# Nanobody substitutions at a universal stress protein interface

The target is the universal stress protein of Halorubrum sp. SD690R.

Target sequence: MSLVVPFDDSALAKAALVRARQFDRVLNEGVRVVSVIPTQNIRYARERGWLGENEPFDGSQIVQSLRASALKLAPDAQFEYFVTRRSASSGTIAKQIRRFARDNDATIVFIGSKNAGRFAHALTVGSSVASGKKYDTMIITQPHLPEIRTLEQLDPSEEISGDQ

Starting nanobody (VHH), numbered sequentially along the chain: QVQLVESGGGLVRPGGSLRLSCAASGSISSLIMMGWYRQAPGKQRELVARIVTGFNPDYADSVKGRFTISRDNAKNAVYLQMNSLKPEDTAVYYCNALEDDEDGDEYWGQGTQVTVSS

Here is the predicted structure of the unmutated complex.
Amino acid sequence: MSLVVPFDDSALAKAALVRARQFDRVLNEGVRVVSVIPTQNIRYARERGWLGENEPFDGSQIVQSLRASALKLAPDAQFEYFVTRRSASSGTIAKQIRRFARDNDATIVFIGSKNAGRFAHALTVGSSVASGKKYDTMIITQPHLPEIRTLEQLDPSEEISGDQ
Amino acid sequence: QVQLVESGGGLVRPGGSLRLSCAASGSISSLIMMGWYRQAPGKQRELVARIVTGFNPDYADSVKGRFTISRDNAKNAVYLQMNSLKPEDTAVYYCNALEDDEDGDEYWGQGTQVTVSS
Repeated sequence: MSLVVPFDDSALAKAALVRARQFDRVLNEGVRVVSVIPTQNIRYARERGWLGENEPFDGSQIVQSLRASALKLAPDAQFEYFVTRRSASSGTIAKQIRRFARDNDATIVFIGSKNAGRFAHALTVGSSVASGKKYDTMIITQPHLPEIRTLEQLDPSEEISGDQ
Repeated sequence: QVQLVESGGGLVRPGGSLRLSCAASGSISSLIMMGWYRQAPGKQRELVARIVTGFNPDYADSVKGRFTISRDNAKNAVYLQMNSLKPEDTAVYYCNALEDDEDGDEYWGQGTQVTVSS
């Protein structure tokens, strides 16, 4: 069983990772961070801030940076990455994340997405992962989360309300 | 379709060496990744080494400095040179490859047994 966080180093992905860490204090399942990297896709990497404007593609450096950023926020998390082809669609990337969540018996997947409540543009990686089955999904829509002391204050022996 | 065939496994004494080979057969215009995983009895399959386009070779910490992965793109083959073998390296070694296509298909070999024992 695990708490899974797709991670691209965006503000919302960072907020999702922080939230997953907060839930882990109650659930004690372990946080698993996953990044999917379209190899040699310079445009994709620059859009995510993984590369500077004149930097060549360096997949190993990108992984090191993503790992360092994730572990700074969640030092006890496990980090894993997967590589896809350069022109992989958001659907292909989401398929890999759904597979990872399934293979790790994920109970909750924490997704940073500013557009999760507006599915009119529904071809994002976050939207496709949230459509996955066999796990619950938590959508993080704001990069600066309020303190979630109610969850941190819950007795681990108590059920969390399913009322949303 | 792509088929992966491993060879080079066997029985070797501690401190010995083996060279694993894996050849992809079929129509293969490009593989973006080839590598080796291993699985010991009662344990989960783990990455040993892989070569991914755009990345430096990746090794498990337990094999760094002892194992070397190399790739022959012309033959669509990957090799694992395993030196200074230890009893804990005993496992079934699986070849793995990822094709550069729209479906992102991943392929696995049948596995080859490596046994390190006196």

All structures and binding outcomes are predictions from modelled complexes of target and binder, not measurements.

## 1. Design p.Phe55Val

In the models, it seems that p.Phe55Val, when placed in the starting nanobody, is highly unfavorable to binding. The binder's Phe55, in CDR2, lies against target Ile37, Tyr81 and Val83 on strands and Gly59 and Val63 on a helix. The variant has no reliable placement on the target, but valine is probably too short to span this largely nonpolar pocket. The starting sequence remains the incumbent.

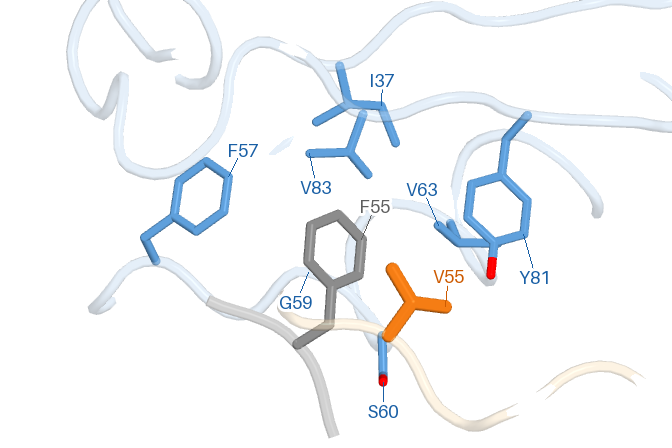
The p.Phe55Val site, with the old side chain gray, the new one orange, and target residues including Ile37, Val63, Tyr81 and Val83 blue. Throughout, dashed lines are the polar contacts of just the one model drawn; the discussion ignores those that don't recur across predictions.

## 2. Design p.Phe55Lys and p.Asp101Glu

The p.Phe55Lys and p.Asp101Glu change is predicted to hurt binding severely. In the incumbent, Phe55 fills the pocket and the backbone of CDR3 Asp101 hydrogen-bonds to target Arg85. The new complex is too uncertain to interpret. Burying a charged lysine among nonpolar residues is a plausible cost, although the two substitutions are not separated.

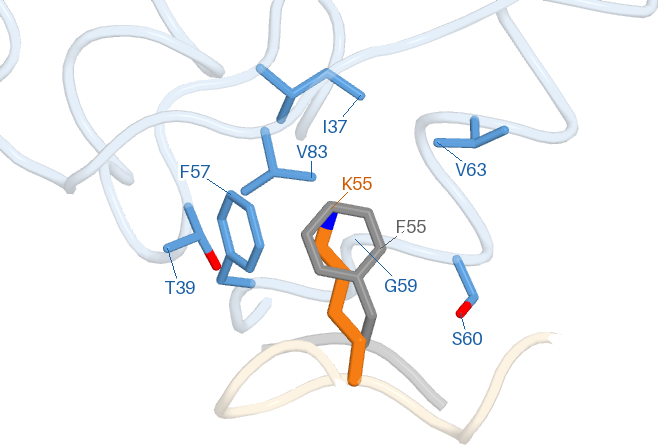
The p.Phe55Lys variant laid onto the earlier pose, near target Ile37, Val63 and Val83.

## 3. Design p.Leu98Gln

The p.Leu98Gln substitution is expected to leave this binder better able to bind the target. In CDR3, Leu98 only grazes target Val83, whereas Gln98 hydrogen-bonds to its backbone, suggesting that an amide suits this accessible stretch of strand. Binder Ile32 gains contact with target Thr39, and binder Asp103 forms a salt bridge with target Lys95, while binder Glu102 stops resting on target Arg85. This design becomes the incumbent.

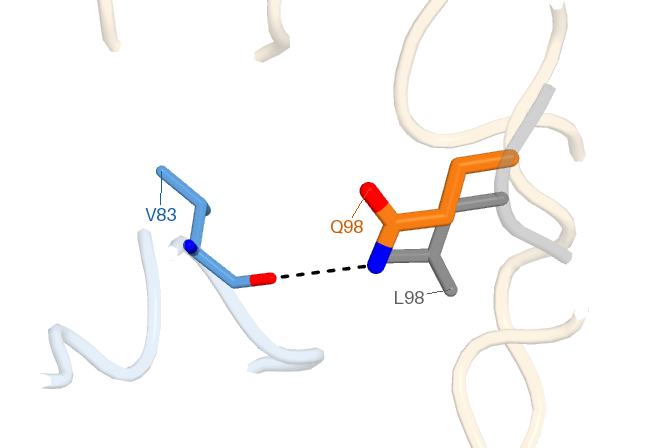
The p.Leu98Gln substitution beside target Val83.

## 4. Design p.Asn56Trp and p.Asp58Leu

For the p.Asn56Trp and p.Asp58Leu variant, the computed affinity declines. In CDR2, Trp56 keeps the packing and backbone hydrogen bond that Asn56 makes with target Ser60, and also reaches the target's Asp58. The binder's own Asp58 lightly touches target Tyr81, but its leucine replacement finds no stable partner. Binder Gln98 also loses its bond to target Val83. These losses may outweigh the added packing, and neither substitution is kept.

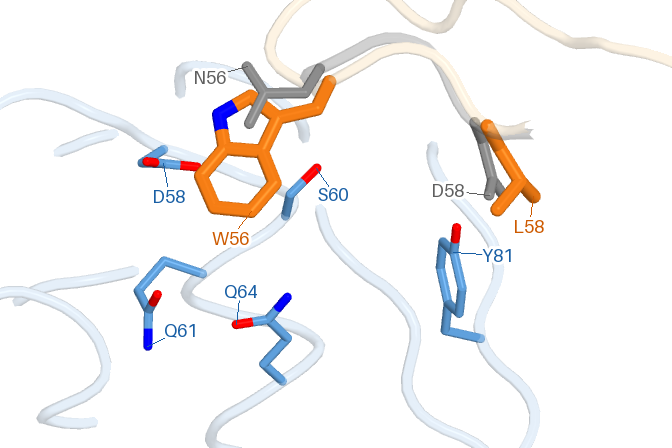
The p.Asn56Trp and p.Asp58Leu substitutions with target Asp58, Ser60 and Tyr81.

## 5. Design p.Asp58Leu

It seems that p.Asp58Leu alone, when placed in the incumbent, is unfavorable to predicted binding. Both side chains merely brush target Tyr81, but hydrogen bonds disappear elsewhere: from binder Arg50, Gln98 and Glu102 to target Tyr81, Val83 and Ser89, respectively. The aspartate may therefore support the interface indirectly, and its removal could suffice to explain design 4.

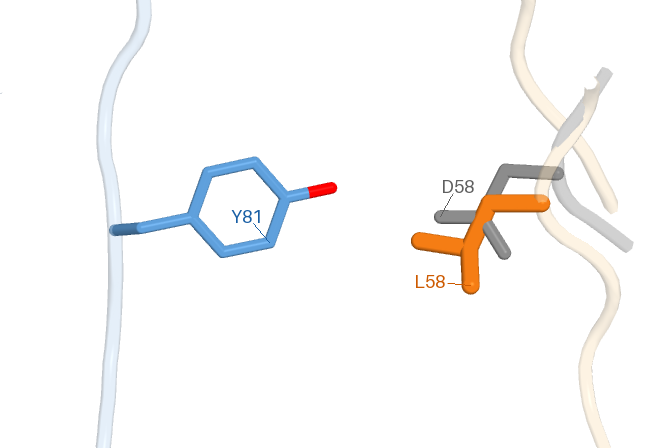
The p.Asp58Leu substitution beside target Tyr81.

## 6. Design p.Val52Ala and p.Gly104Leu

The p.Val52Ala and p.Gly104Leu change is predicted to help binding greatly. In CDR3, Gly104 has no lasting contact, whereas Leu104 lies along target Thr92, Lys95 and Gln96 on a helix, and its backbone hydrogen-bonds to target Arg99. The carbon-rich parts of such polar side chains can offer leucine a nonpolar surface.

In CDR2, Ala52 retains valine's contact with target Val83, which binder Ile32 now also meets. Binder Arg50 gains a salt bridge to target Glu80 and a hydrogen bond to the target Tyr81 backbone, while binder Asp103 loses its salt bridge. Both the helix contact and the smaller residue at 52 may contribute, and neither is tested alone. Both enter the incumbent.

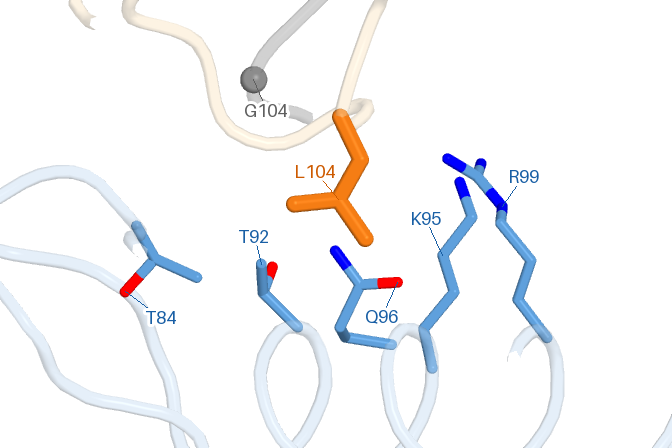
The p.Gly104Leu substitution with target Thr92, Lys95, Gln96 and Arg99.

## 7. Design p.Ile32Trp and p.Leu104Ile

The p.Ile32Trp and p.Leu104Ile pair is expected to leave the nanobody far less able to bind. In the incumbent, CDR1 Ile32 nestles among target Thr39, Val83, Thr84 and Arg85, while Leu104 covers the target helix. No dependable binding mode emerges for the variant. Tryptophan may be too bulky, or isoleucine's earlier branch may fit the helix poorly.

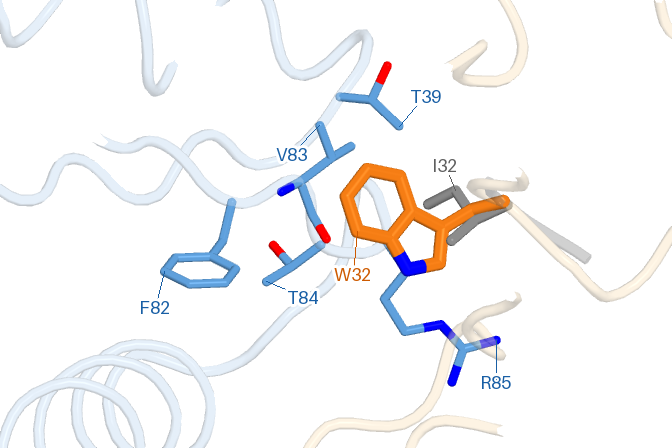
The p.Ile32Trp variant laid onto the earlier pose, near target Thr39, Val83, Thr84 and Arg85.

## 8. Design p.Phe55Leu and p.Asp103Ile

For the p.Phe55Leu and p.Asp103Ile variant, the modelled affinity declines sharply. Binder Leu55 still meets target Gly59, Tyr81 and Val83 but misses Ile37 and Val63. Binder Ile103 preserves the backbone hydrogen bond to target Lys95. Elsewhere, binder Ile32 loses target Thr39 and Arg85, and binder Glu102 loses its bond to the target Ser89 backbone. An underfilled pocket is a likely cause, though position 103 may share responsibility.

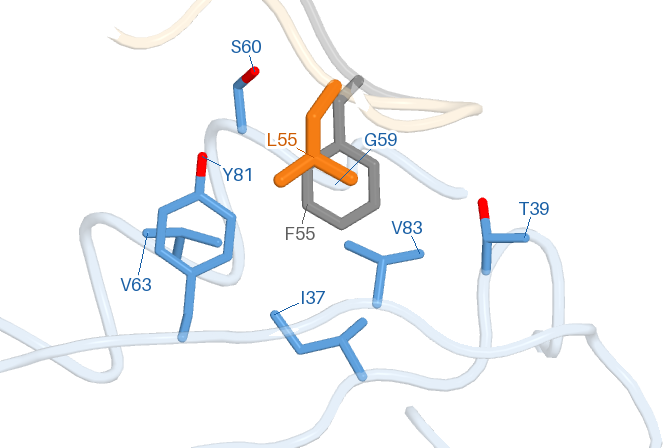
The p.Phe55Leu substitution among target Ile37, Gly59, Val63, Tyr81 and Val83.

## 9. Design p.Phe55Tyr and p.Asn56Met

It seems from the models that p.Phe55Tyr with p.Asn56Met is strongly unfavorable to binding. Binder Tyr55 hydrogen-bonds to target Thr39 but gives up phenylalanine's packing against Ile37 and Tyr81. Binder Met56 keeps the contacts with target Ser60 and adds a backbone bond to Tyr81. Despite other gains, binder Ile32 and Thr53 lose interactions with target Thr39. The hydroxyl may draw the ring out of position, although an effect of methionine cannot be excluded.

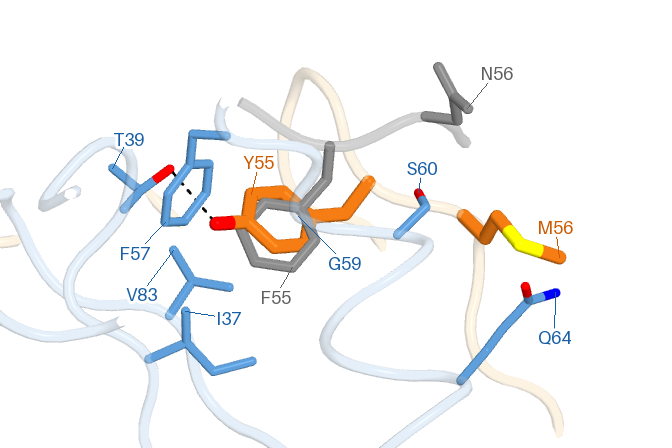
The p.Phe55Tyr and p.Asn56Met substitutions with target Ile37, Thr39, Ser60 and Val83.

## 10. Design p.Ile32Met and p.Gln98Glu

The p.Ile32Met and p.Gln98Glu change hurts predicted binding substantially. Binder Met32 touches the same target residues as isoleucine. Binder Glu98 trades the hydrogen bond to the target Val83 backbone for a salt bridge with Arg99, and binder Asp58 and Glu102 also lose hydrogen bonds. Unlike glutamine, charged glutamate cannot donate a hydrogen bond, which may matter here, though its effect is not isolated.

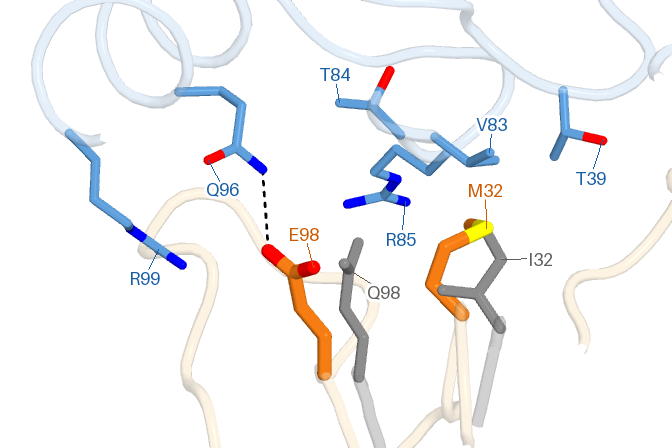
The p.Ile32Met and p.Gln98Glu substitutions with target Thr39, Val83, Arg85 and Arg99.

## 11. Design p.Asp58Leu

The p.Asp58Leu substitution, now alongside Ala52 and Leu104, is expected to leave this binder less able to bind. In this incumbent, Asp58 both lies against target Tyr81 and hydrogen-bonds to it; leucine keeps only the packing. Binder Met33 and Leu47 gain contacts, while binder Ile32 and Arg50 lose some. The decline in both backgrounds suggests that aspartate helps organize the interface around target Tyr81.

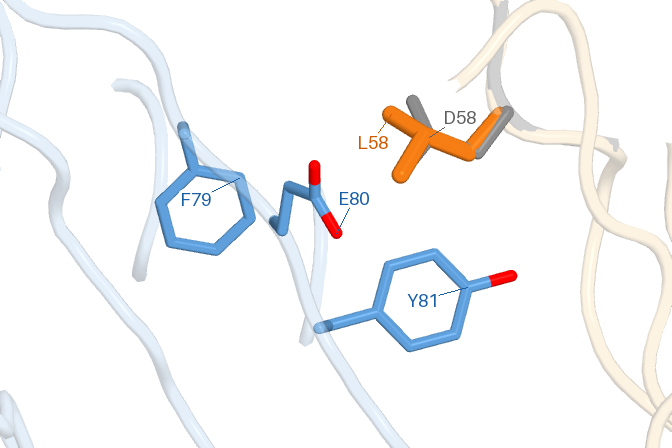
The p.Asp58Leu site near target Phe79, Glu80 and Tyr81, with the old binder laid onto the new pose.

## 12. Design p.Gln98Ile and p.Asp101Trp

For the p.Gln98Ile and p.Asp101Trp variant, the computed affinity falls steeply. Binder Ile98 cannot reproduce glutamine's hydrogen bond to target Val83 and makes no persistent contact. Binder position 101 merely exchanges a glancing contact with target Arg85 for one with Lys95. Binder Arg50 also loses its bond to the target Tyr81 backbone, so a weaker hold on the strand may underlie the result.

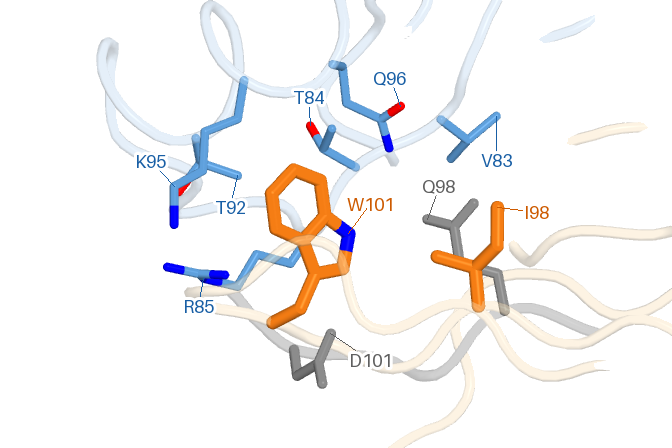
The p.Gln98Ile and p.Asp101Trp substitutions with target Val83, Arg85 and Lys95.

## 13. Design p.Phe55Thr

It seems that p.Phe55Thr, when placed in the incumbent, is very unfavorable to modelled binding. Of the target pocket that phenylalanine spans, threonine reaches only Gly59. Binder Asp58 swaps its hydrogen bond to target Tyr81 for a salt bridge with Arg67, and binder Ile32 loses target Thr39 and Arg85. A small, polar side chain apparently leaves the pocket largely empty.

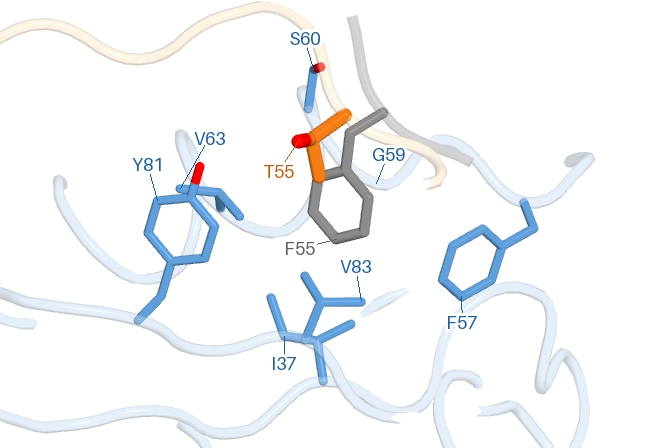
The p.Phe55Thr substitution among target Ile37, Gly59, Val63, Tyr81 and Val83.

## 14. Design p.Asp101Met and p.Asp103Asn

The p.Asp101Met and p.Asp103Asn change is predicted to hurt binding severely. Binder Met101, like aspartate, only skims target Arg85. Binder Asn103 loses the backbone hydrogen bond to target Lys95 and has only marginal contact with Lys95 and Arg99, while binder Glu102 no longer rests on target Arg85. These modest changes do not fully explain so large a decline. Removing negative charge from CDR3 may weaken its attraction to this basic surface.

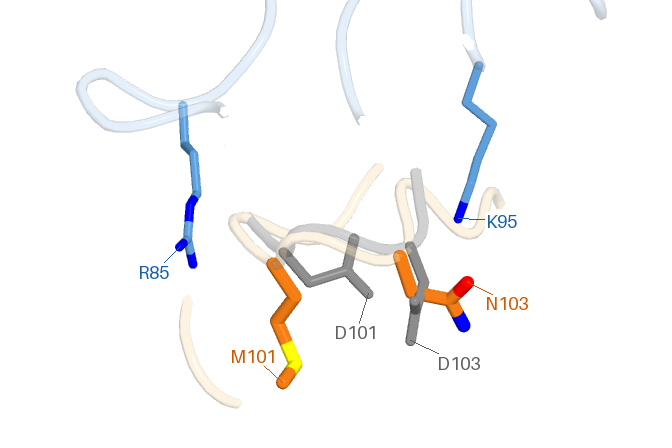
The p.Asp101Met and p.Asp103Asn substitutions with target Arg85 and Lys95.

## 15. Design p.Phe55Ile

The p.Phe55Ile substitution is expected to leave the nanobody much less able to bind. Isoleucine retains target Gly59, Val63, Tyr81 and Val83 but loses Ile37, and the main-chain hydrogen bond between binder Gly54 and target Gly59 disappears. Gains elsewhere, including a salt bridge from binder Glu102 to target Arg85, do not compensate. Hydrophobicity appears insufficient without the phenyl ring's reach and shape.

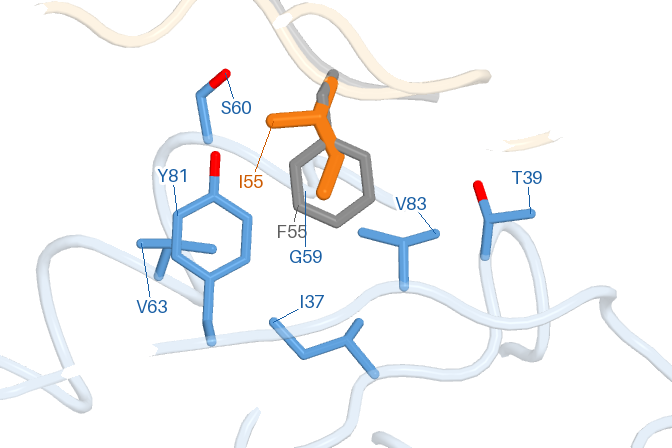
The p.Phe55Ile substitution among target Ile37, Gly59, Val63, Tyr81 and Val83.

## 16. Design p.Arg50Leu and p.Asp100His

For the p.Arg50Leu and p.Asp100His variant, the predicted affinity drops sharply. In CDR2, Leu50 still touches target Tyr81 but lacks arginine's bond to that residue's backbone and its salt bridge with target Glu80. In CDR3, His100 replaces a salt bridge to target Arg85 with hydrogen bonds to target Gln96 and the Val83 backbone, while binder Gln98 loses its own bond to Val83. The new contacts probably fail to repay the lost charge pairs.

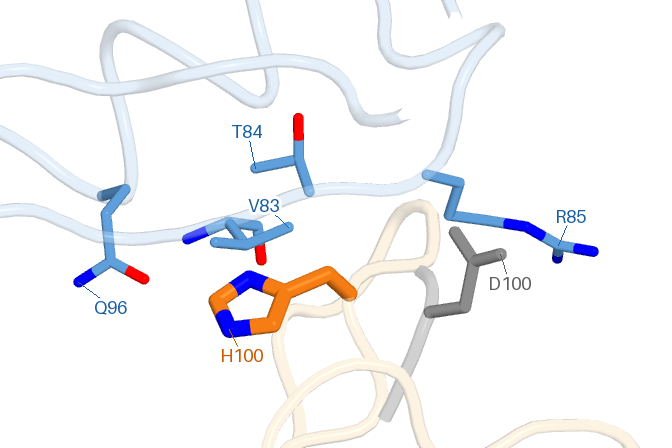
The p.Asp100His site near target Val83, Thr84, Arg85 and Gln96, with the old binder laid onto the new pose.

## 17. Design p.Ile32Phe and p.Phe55His

In the models, p.Ile32Phe with p.Phe55His seems highly unfavorable to binding. The incumbent's Ile32 and Phe55 both lean on target Val83 and its surroundings, but the variant's placement is too uncertain to assign contacts. Phenylalanine may crowd position 32, and histidine may be too small and polar for the pocket.

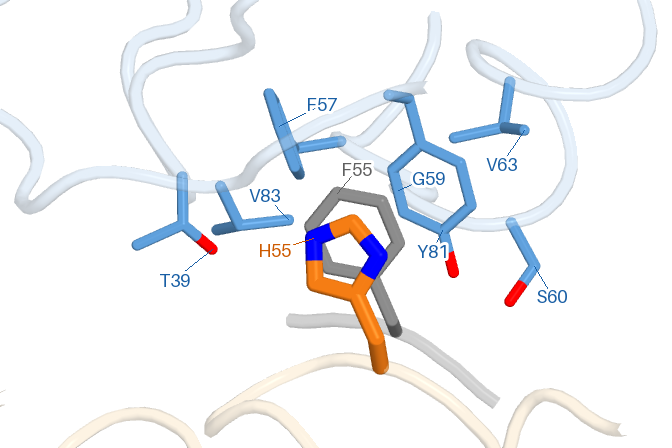
The p.Phe55His substitution with target Gly59, Val63, Tyr81 and Val83.

## 18. Design p.Met33Gln and p.Asn56Trp

The p.Met33Gln and p.Asn56Trp change is predicted to help binding. In CDR1, Met33 has no consistent contact, and Gln33 just grazes target Val83. Binder Trp56 preserves asparagine's interactions with target Ser60 and adds packing against the target's Asp58, in a loop. The broad indole ring plausibly contributes, now without the accompanying p.Asp58Leu of design 4, but neither substitution is tested alone. Both enter the incumbent.

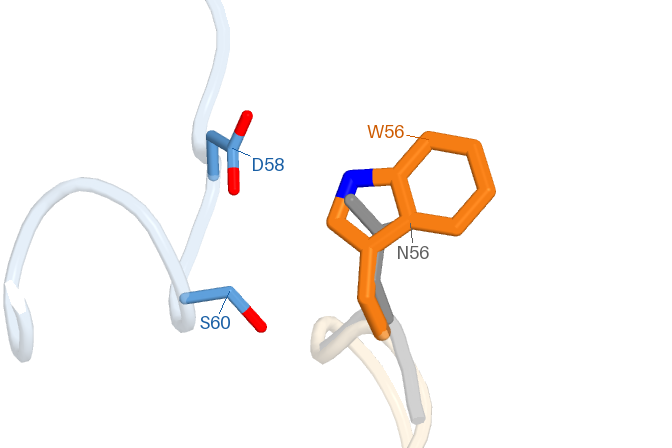
The p.Asn56Trp substitution beside target Asp58 and Ser60.

## The resulting nanobody and the target's preferences

Design 18 is the best overall and is predicted to bind far better than the starting nanobody. It carries p.Met33Gln, p.Val52Ala, p.Asn56Trp, p.Leu98Gln and p.Gly104Leu.

Final sequence: QVQLVESGGGLVRPGGSLRLSCAASGSISSLIQMGWYRQAPGKQRELVARIATGFWPDYADSVKGRFTISRDNAKNAVYLQMNSLKPEDTAVYYCNAQEDDEDLDEYWGQGTQVTVSS

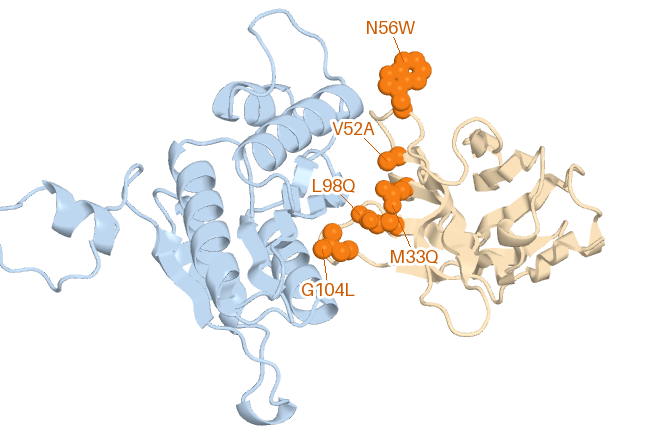
The whole final complex, with the target pale blue, the binder pale orange and side chains that differ from the start as orange spheres.

The predictions most clearly favor phenylalanine at binder position 55, filling the pocket between the target's strands and helix. Around it, they favor binder Ile32 and a small Ala52 against target Val83, a broad Trp56 together with Gln33, and intact backbone hydrogen bonds from binder Thr53 and Gly54.

Along target Glu80 to Val83, the preferred binder side chains are polar: Arg50 for a salt bridge, Asp58 for a hydrogen bond to target Tyr81, and Gln98 for one to the strand backbone. In CDR3, the models favor an acidic stretch from Asp100 to Asp103 near target Arg85 and Lys95, followed by nonpolar Leu104 on the helix.

The predictions argue against smaller residues at binder position 55 and against leucine at 58. On the less direct evidence of paired substitutions, they also disfavor polar rings or a charge at 55, aromatic bulk at 32, replacing Arg50 or Gln98, and stripping negative charge from CDR3.